# Reading a minibinder interface on a Prevotella IPExxxVDY family protein

The binder covers a surface of strands, loops and a short helical stretch on an IPExxxVDY family protein from Prevotella, where charged and hydrophobic side chains mingle.

Target sequence: MNWYQIKKYLYYTHDDFIRDIIALHLKEGTLTDIYNYICKTSLFSIEDRFHGFAEGIEDNICNEIITLFLDKRPIIRWYLNSTEQLEMDIDVRFVDSLDIHNKICDFFTGLSCLIDDNIFLLDDIIKEKPLVLMIFKPQTSPQIIEDTLSLQQAT

Starting binder, 73 residues in four helices: SREEQEQGYLGRRLAVALDEYTLEYGPDPEFERVFRELAEDPEMRAELLEKMLRSSAQEFADAVIAIVKELRA

The two are predicted to dock like this:
């Protein structure tokens, strides 16, 4: 697919600008590894912007939201609601070039390797049947899903 | 449960709304204070949940921002 096809399929804004990201089975202790990975990649600046209830608690990370900034734009939010699932979203308005798309793919592919499991890009997690748009896999290239595939069917 | 999942999704859309305000107007501690009071109110969360389920992220963010501005006034 060329950039125009990728943008139209994954990063459209005509309906909504949020796409959801999920991994269903995190191993124990993985959240700290993910945080260290994000810091090591140096792609993003990190800020805990919604820290109203989780002030100063290391064991209660499930109330925190860590925002990842690309060039001062809040492109990814990491929701620390669970130690068992990876829950993020992406603001597709800020994926405005093939170069940024490739950086996002490299980031999530590396993250998929770290957690040793698939990561799913969804159209909308709130829907009754969220559609899988792309799968990031350990050790392989990401797969854009051009057919209709629900999260339930993919897992 | 479905109810627990919906409350989690509400939290996500509220975070988006705060970021939308901050992106447009910059950091605003007074807005953030009122926003947090709104987000913590159980009766308001129930009302916002129903609005969230029938709105796009943009429509929901605009509605929440409007409510916080009115409460701050």
């Amino acid at each position: 697919m060329n950039w125009y096809q990728i943008k139209k399929y994954l990063y459209y804004t005509h309906d909504d600008f949020i796409r959801d990201i999920i991994a269903l089975h995190l191993k124990e202790g993985t959240l700290t590894d993910i945080y260290n990975y994000i810091c090591k990649t140096s792609l993003f600046s990190i800020e805990d912007r919604f820290h109203g209830f989780a002030e100063g608690i290391e064991d209660n990370i499930c109330n925190e939201i860590i925002t990842l900034f690309l060039d001062k734009r809040p492109i990814i939010r990491w929701y620390l609601n669970s130690t068992e699932q990876l829950e993020m979203d992406i603001d597709v308005r800020f994926v405005d070039s093939l170069d940024i798309h490739n950086k996002i793919c490299d980031f999530f592919t590396g993250l998929s390797c770290l957690i040793d499991d698939n990561i799913f890009l969804l159209d909308d997690i709130i829907k009754e049947k969220p559609l899988v748009l792309m799968i990031f896999k350990p050790q392989t290239s990401p797969q854009i899903i051009e057919d209709t595939l629900s999260l339930q069917q993919a897992t | 449960s479905r109810e627990e999942q919906e409350q989690g999704y509400l939290g996500r859309r509220l975070a988006v709304a705060l970021d939308e305000y901050t992106l447009e107007y910059g950091p605003d501690p007074e807005f953030e204070r009122v926003f947090r009071e709104l987000a913590e109110d159980p009766e308001m969360r129930a009302e916002l949940l129903e609005k969230m389920l029938r709105s796009s992220a943009q429509e929901f963010a605009d509605a929440v921002i409007a409510i916080v501005k009115e409460l701050r006034a």

Every structure and outcome here is computed, with nothing measured in a laboratory. Each candidate makes substitutions in the working design, the best binder so far.

## 1. Arg2Glu + Arg12Trp + Arg36Glu + Leu53Lys

Binder Arg12, in helix 1, forms salt bridges with target Asp20 and Glu87 and rests against Tyr79; the other three residues only graze the target. Do these substitutions reduce binding?

Prediction: Yes, greatly. No reliable pose emerges. Losing the salt bridges may contribute, but the four effects cannot be separated.

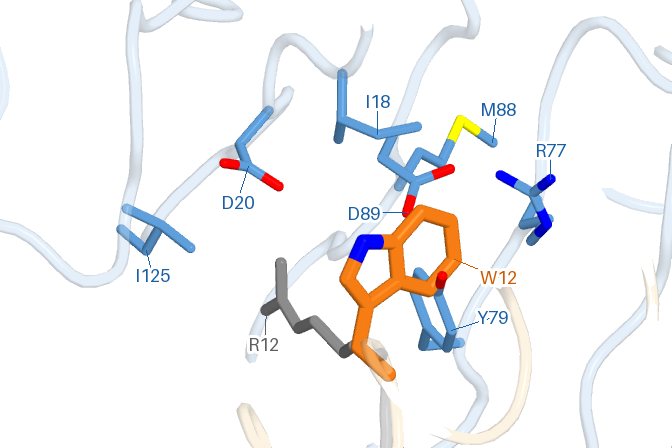
Arg12Trp overlaid on the earlier pose near target Asp20 and Tyr79, with the old side chain gray, the new orange and target residues blue. Each close-up shows one of several predicted models, with close polar atoms joined by dashes; the discussion ignores those that don't recur across predictions.

## 2. Arg12His + Glu20Gln

Binder Arg12 pairs with target acids, while Glu20, along the same helix, pairs with target Arg93 and touches Phe17. If both change, which way does binding move?

Prediction: Far downward, most likely. The binder's placement becomes uncertain, plausibly because both positions lose their charge.

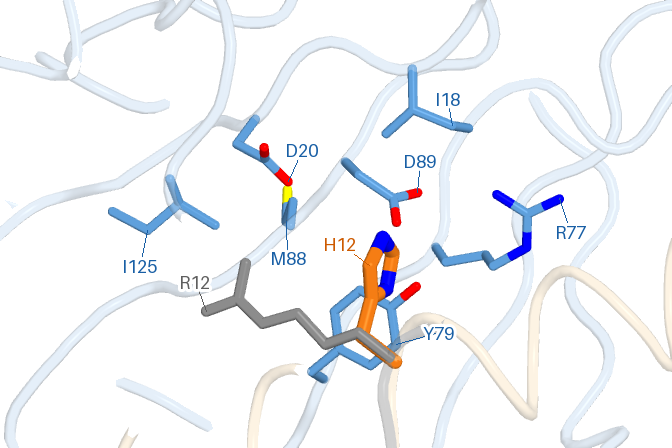
Arg12His overlaid on the earlier pose, near target Asp20 and Tyr79.

## 3. Arg12Val + Ala57Val

Binder Ala57, in helix 4, makes a backbone hydrogen bond to target Asp16. How is binding affected when valine replaces both it and the salt-bridging Arg12?

Prediction: Very negatively, with no dependable pose. Valine cannot form salt bridges and suits helices poorly; either could matter.

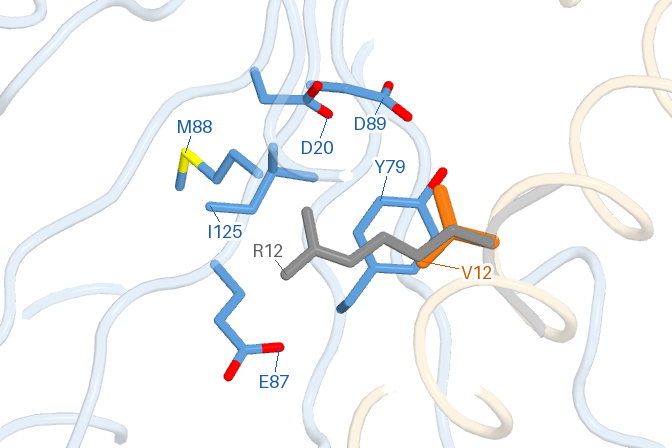
Arg12Val overlaid on the earlier pose, near target Tyr79 and Glu87.

## 4. Glu4Arg + Glu24Arg

Neither of these helix 1 glutamates touches the target steadily. Is it true that reversing their charges impairs recognition?

Prediction: Not true; recognition improves greatly, and this becomes the working design. Neither arginine makes a steady contact. Elsewhere, binder Leu23, Ala57 and Gln58 gain contacts with target Phe94, Ile18 and Asp16, respectively, while binder Arg12 loses target Asp20. Longer-range attraction to the acidic target may explain the gain.

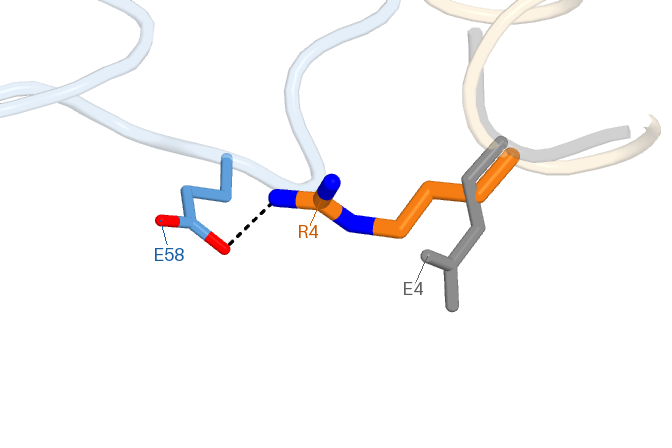
Glu4Arg, shown with target Glu58.

## 5. Asp19Tyr + Ala57Asn

Binder Asp19, in helix 1, pairs with target Arg49 and Arg77; binder Ala57 meets target Asp16 and Ile18. Do these substitutions reduce binding?

Prediction: Yes, they reduce it. The pose shifts, and the new tyrosine and asparagine hydrogen-bond to target Thr67 and Asp16, respectively. These bonds may not repay the lost salt bridges.

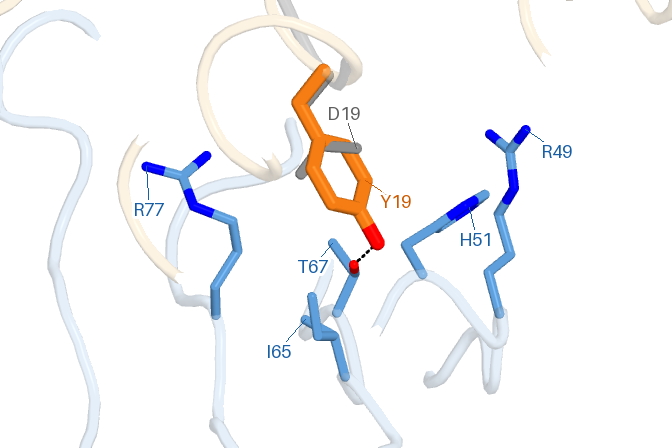
Asp19Tyr among target Arg49, Thr67 and Arg77.

## 6. Arg12Gln + Glu32Gln

Binder Arg12 engages target Tyr79 and Glu87, whereas binder Glu32, in helix 2, has no steady partner. With glutamine at both, where does binding go?

Prediction: Sharply downward, most likely. In a shifted pose, binder Gln12 still touches target Tyr79 but offers Glu87 only a hydrogen bond. The missing salt bridge is the likeliest cause.

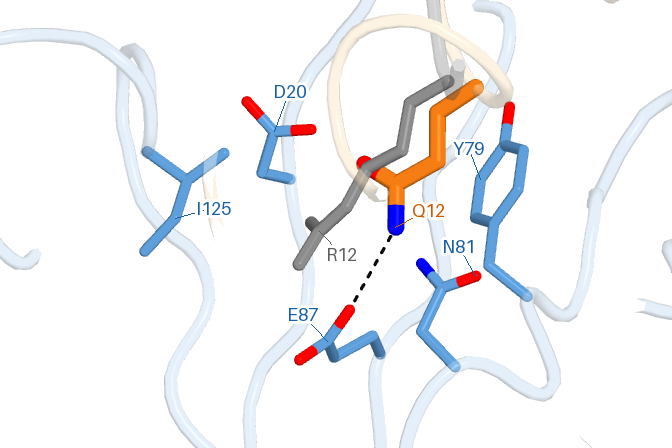
Arg12Gln beside target Tyr79 and Glu87.

## 7. Phe35Leu + Glu40Arg + Ser56His + Gln58Arg

In binder helix 2, Phe35 lacks a steady contact and Glu40 touches target Ile61. Binder Ser56, in a loop, and Gln58, in helix 4, meet target Asp16, the glutamine also reaching Phe17. How does binding respond to all four substitutions?

Prediction: Positively, and all four carry forward. Binder Leu35 joins Leu14, Ala15 and Leu18 around target Phe53. Binder Arg40 meets target Glu55, binder His56 adds target Asp15, and binder Arg58 keeps target Phe17 despite nearing the like-charged Arg93. The hydrophobic cluster plausibly helps, though no substitution is isolated.

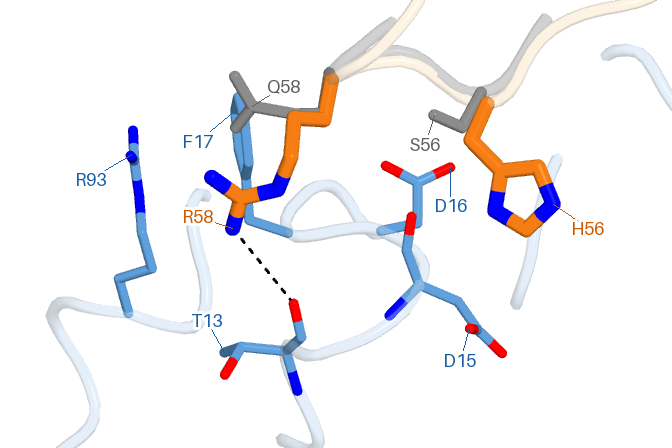
Gln58Arg and Ser56His near target Asp15, Asp16, Phe17 and Arg93.

## 8. Tyr9Ile + His56Phe

Binder Tyr9, in helix 1, lies against target Ile125 and Ile126, and binder His56 against target Asp15 and Asp16. Replacing them impairs recognition: true?

Prediction: True, severely. The isoleucine keeps only target Ile126, and the phenylalanine merely brushes target His14. Thinner coverage of both target loops probably contributes.

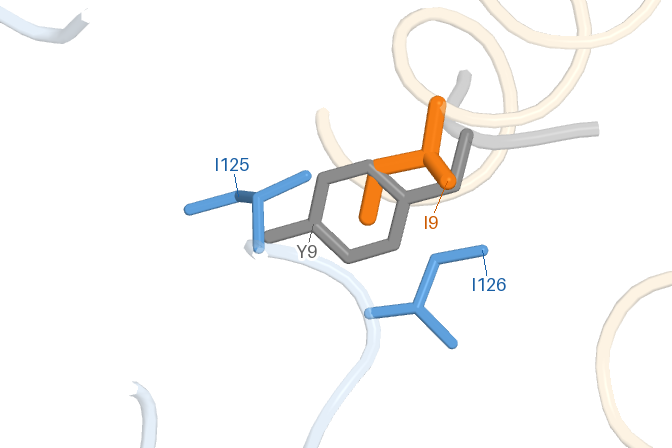
Tyr9Ile beside target Ile125 and Ile126.

## 9. Arg12Met + Asp19Glu

Binder Arg12 pairs with target Glu87, and binder Asp19 with target Arg49 and Arg77. Does this candidate weaken binding?

Prediction: Yes, greatly, leaving no trustworthy pose. Methionine is long but uncharged, while glutamate keeps its charge but reaches farther, so either could disrupt the pairing.

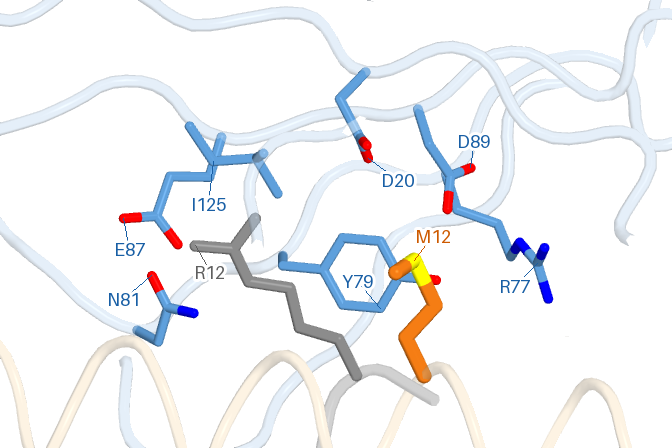
Arg12Met near target Tyr79 and Glu87.

## 10. Arg12Lys + Leu35Lys

Binder Arg12 contacts target Tyr79 and Glu87, and binder Leu35 leans on target Phe53. If both become lysine, which way does binding move?

Prediction: Steeply downward, most likely, with no settled placement. Lysine may poorly mimic arginine's flat, hydrogen-bonding tip, or a charge at position 35 may disturb the hydrophobic cluster.

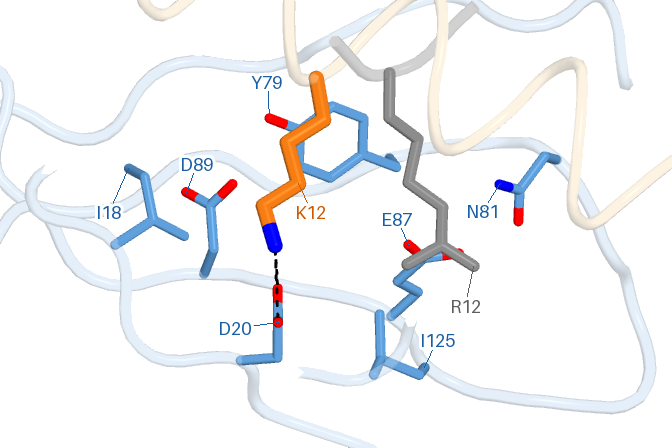
Arg12Lys near target Asp20, Tyr79 and Glu87.

## 11. Leu18Phe + Ala57Tyr

Binder Leu18, in helix 1, touches target Phe53; binder Ala57 sits by target Asp16 and Ile18. How do aromatic replacements affect binding?

Prediction: Negatively. The phenylalanine retains target Phe53, and the tyrosine contacts target Asp15 through Ile18. New salt bridges also appear elsewhere, so the contacts do not explain the decline.

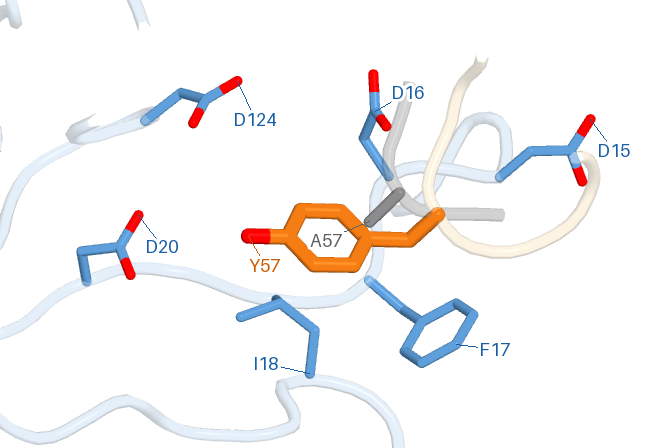
Ala57Tyr alongside target Asp15, Asp16, Phe17 and Ile18.

## 12. Met52Ala + His56Ser

Binder Met52, in helix 3, touches target Ile126, and binder His56 touches target Asp15 and Asp16. Is it true that shrinking both impairs recognition?

Prediction: Not true; recognition improves, giving a new working design. The restored serine keeps both aspartate contacts. The alanine loses target Ile126, but binder Arg2 and Leu53 now reach it, while binder Arg13 trades target Asp124 for Asp16. Smaller side chains may let their neighbors settle better.

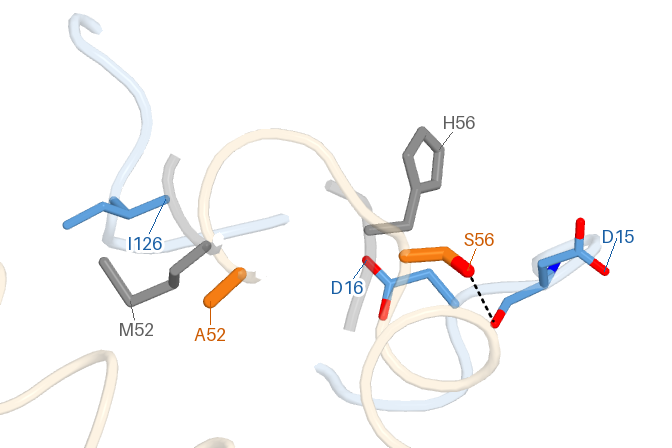
His56Ser and Met52Ala with target Asp15, Asp16 and Ile126.

## 13. Arg12Leu + Glu20Gln

Binder Arg12 and Glu20 form salt bridges with target Glu87 and Arg93, respectively. Do neutral replacements reduce binding?

Prediction: Yes, drastically. No convincing complex forms, probably because two charge pairs along helix 1 disappear together.

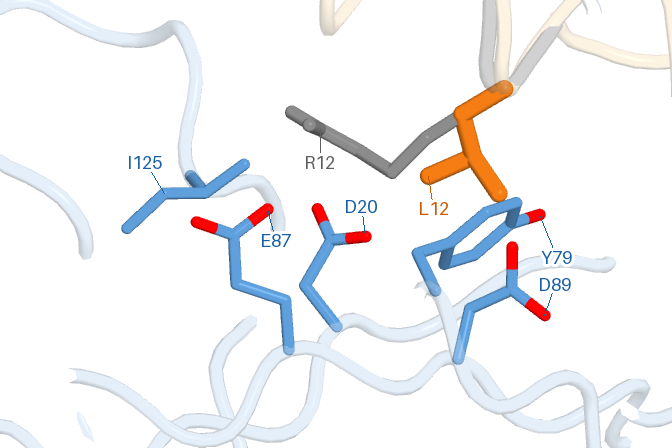
Arg12Leu overlaid on the earlier pose, near target Tyr79 and Glu87.

## 14. Glu6Ile + Arg13Trp

In helix 1, binder Glu6 grazes target Ile126 and binder Arg13 pairs with target Asp16. If both turn hydrophobic, where does binding go?

Prediction: Far downward, most likely. The isoleucine settles against target Ile126, but the tryptophan hardly reaches Asp16, and binder Arg45 loses target Phe53 and Glu55. The lost polar contacts seem to outweigh the added packing.

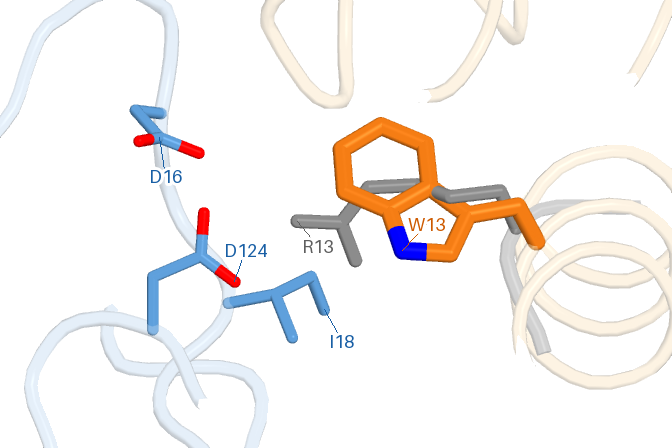
Arg13Trp near target Asp16, Ile18 and Asp124.

## 15. Ser56Lys + Ala57Arg

Binder Ser56 and Ala57 nestle against target Asp15 through Ile18. How is binding affected by positive charges here?

Prediction: Very negatively. The lysine touches target Asp15, and the arginine pairs with target Asp16, Asp20 and Asp124. However, binder Arg13 loses target Asp16 and binder Arg2 loses target Ile126, suggesting that the newcomers displace useful interactions.

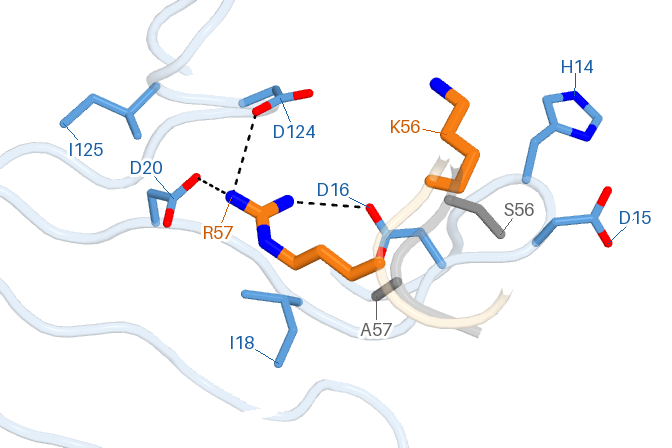
Ala57Arg and Ser56Lys among target Asp15, Asp16, Asp20 and Asp124.

## 16. Arg4Ala + Glu6Leu + Leu35Ala + Arg72Ile

Binder Arg4 now touches target Ile57, binder Glu6 skims target Ile126, and binder Leu35 meets target Phe53. Arg72, in binder helix 4, has no steady partner. Changing all four impairs recognition: true?

Prediction: True, recognition suffers. The new leucine rests on target Ile126, but the alanines largely give up their contacts and the isoleucine makes no steady one. Looser packing around target Phe53 or reduced positive charge could be responsible.

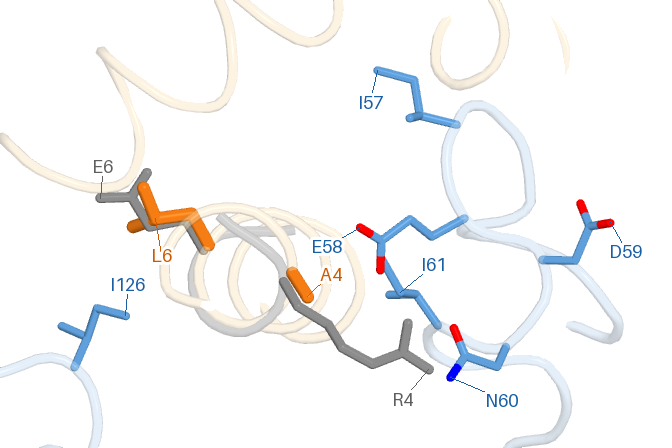
Arg4Ala and Glu6Leu with target Ile57, Glu58 and Ile126.

## What the predictions favor

Candidate 12 is the best overall, with predicted binding far better than the start. It carries Glu4Arg + Glu24Arg + Phe35Leu + Glu40Arg + Met52Ala + Gln58Arg.

Final sequence: SRERQEQGYLGRRLAVALDEYTLRYGPDPEFERVLRELARDPEMRAELLEKALRSSAREFADAVIAIVKELRA

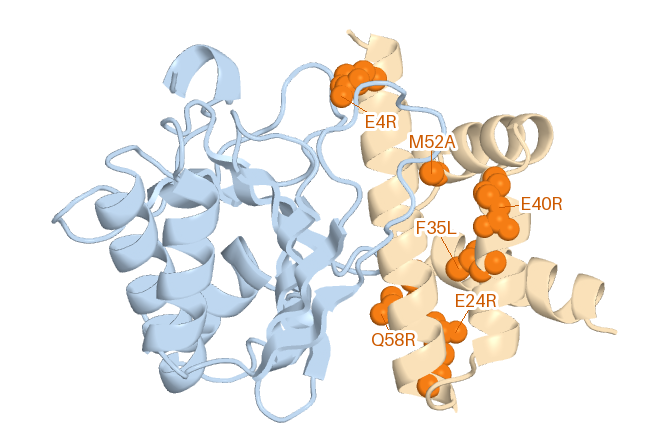
The final complex, with the target pale blue, the binder pale orange and side chains that differ from the start as orange spheres.

The predictions favor matched charges along binder helix 1: Arg12, Arg13, Asp19 and Glu20 face target Glu87, Asp16, Arg77 and Arg93, respectively. They also favor arginine over glutamate at binder positions 4 and 24, taken together.

Hydrophobic contacts complete the modelled interface. Binder Leu14, Ala15, Leu18 and Leu35 surround target Phe53, binder Val16 covers target Phe17 and Ile18, and binder Tyr9 and Leu53 meet target Ile126. Small residues suit binder positions 52, 56 and 57.

Because substitutions come in groups, individual preferences remain inferences. The predictions argue most consistently against replacing binder Arg12, even with lysine, and against enlarging binder Ala57, even when the larger side chain adds contacts.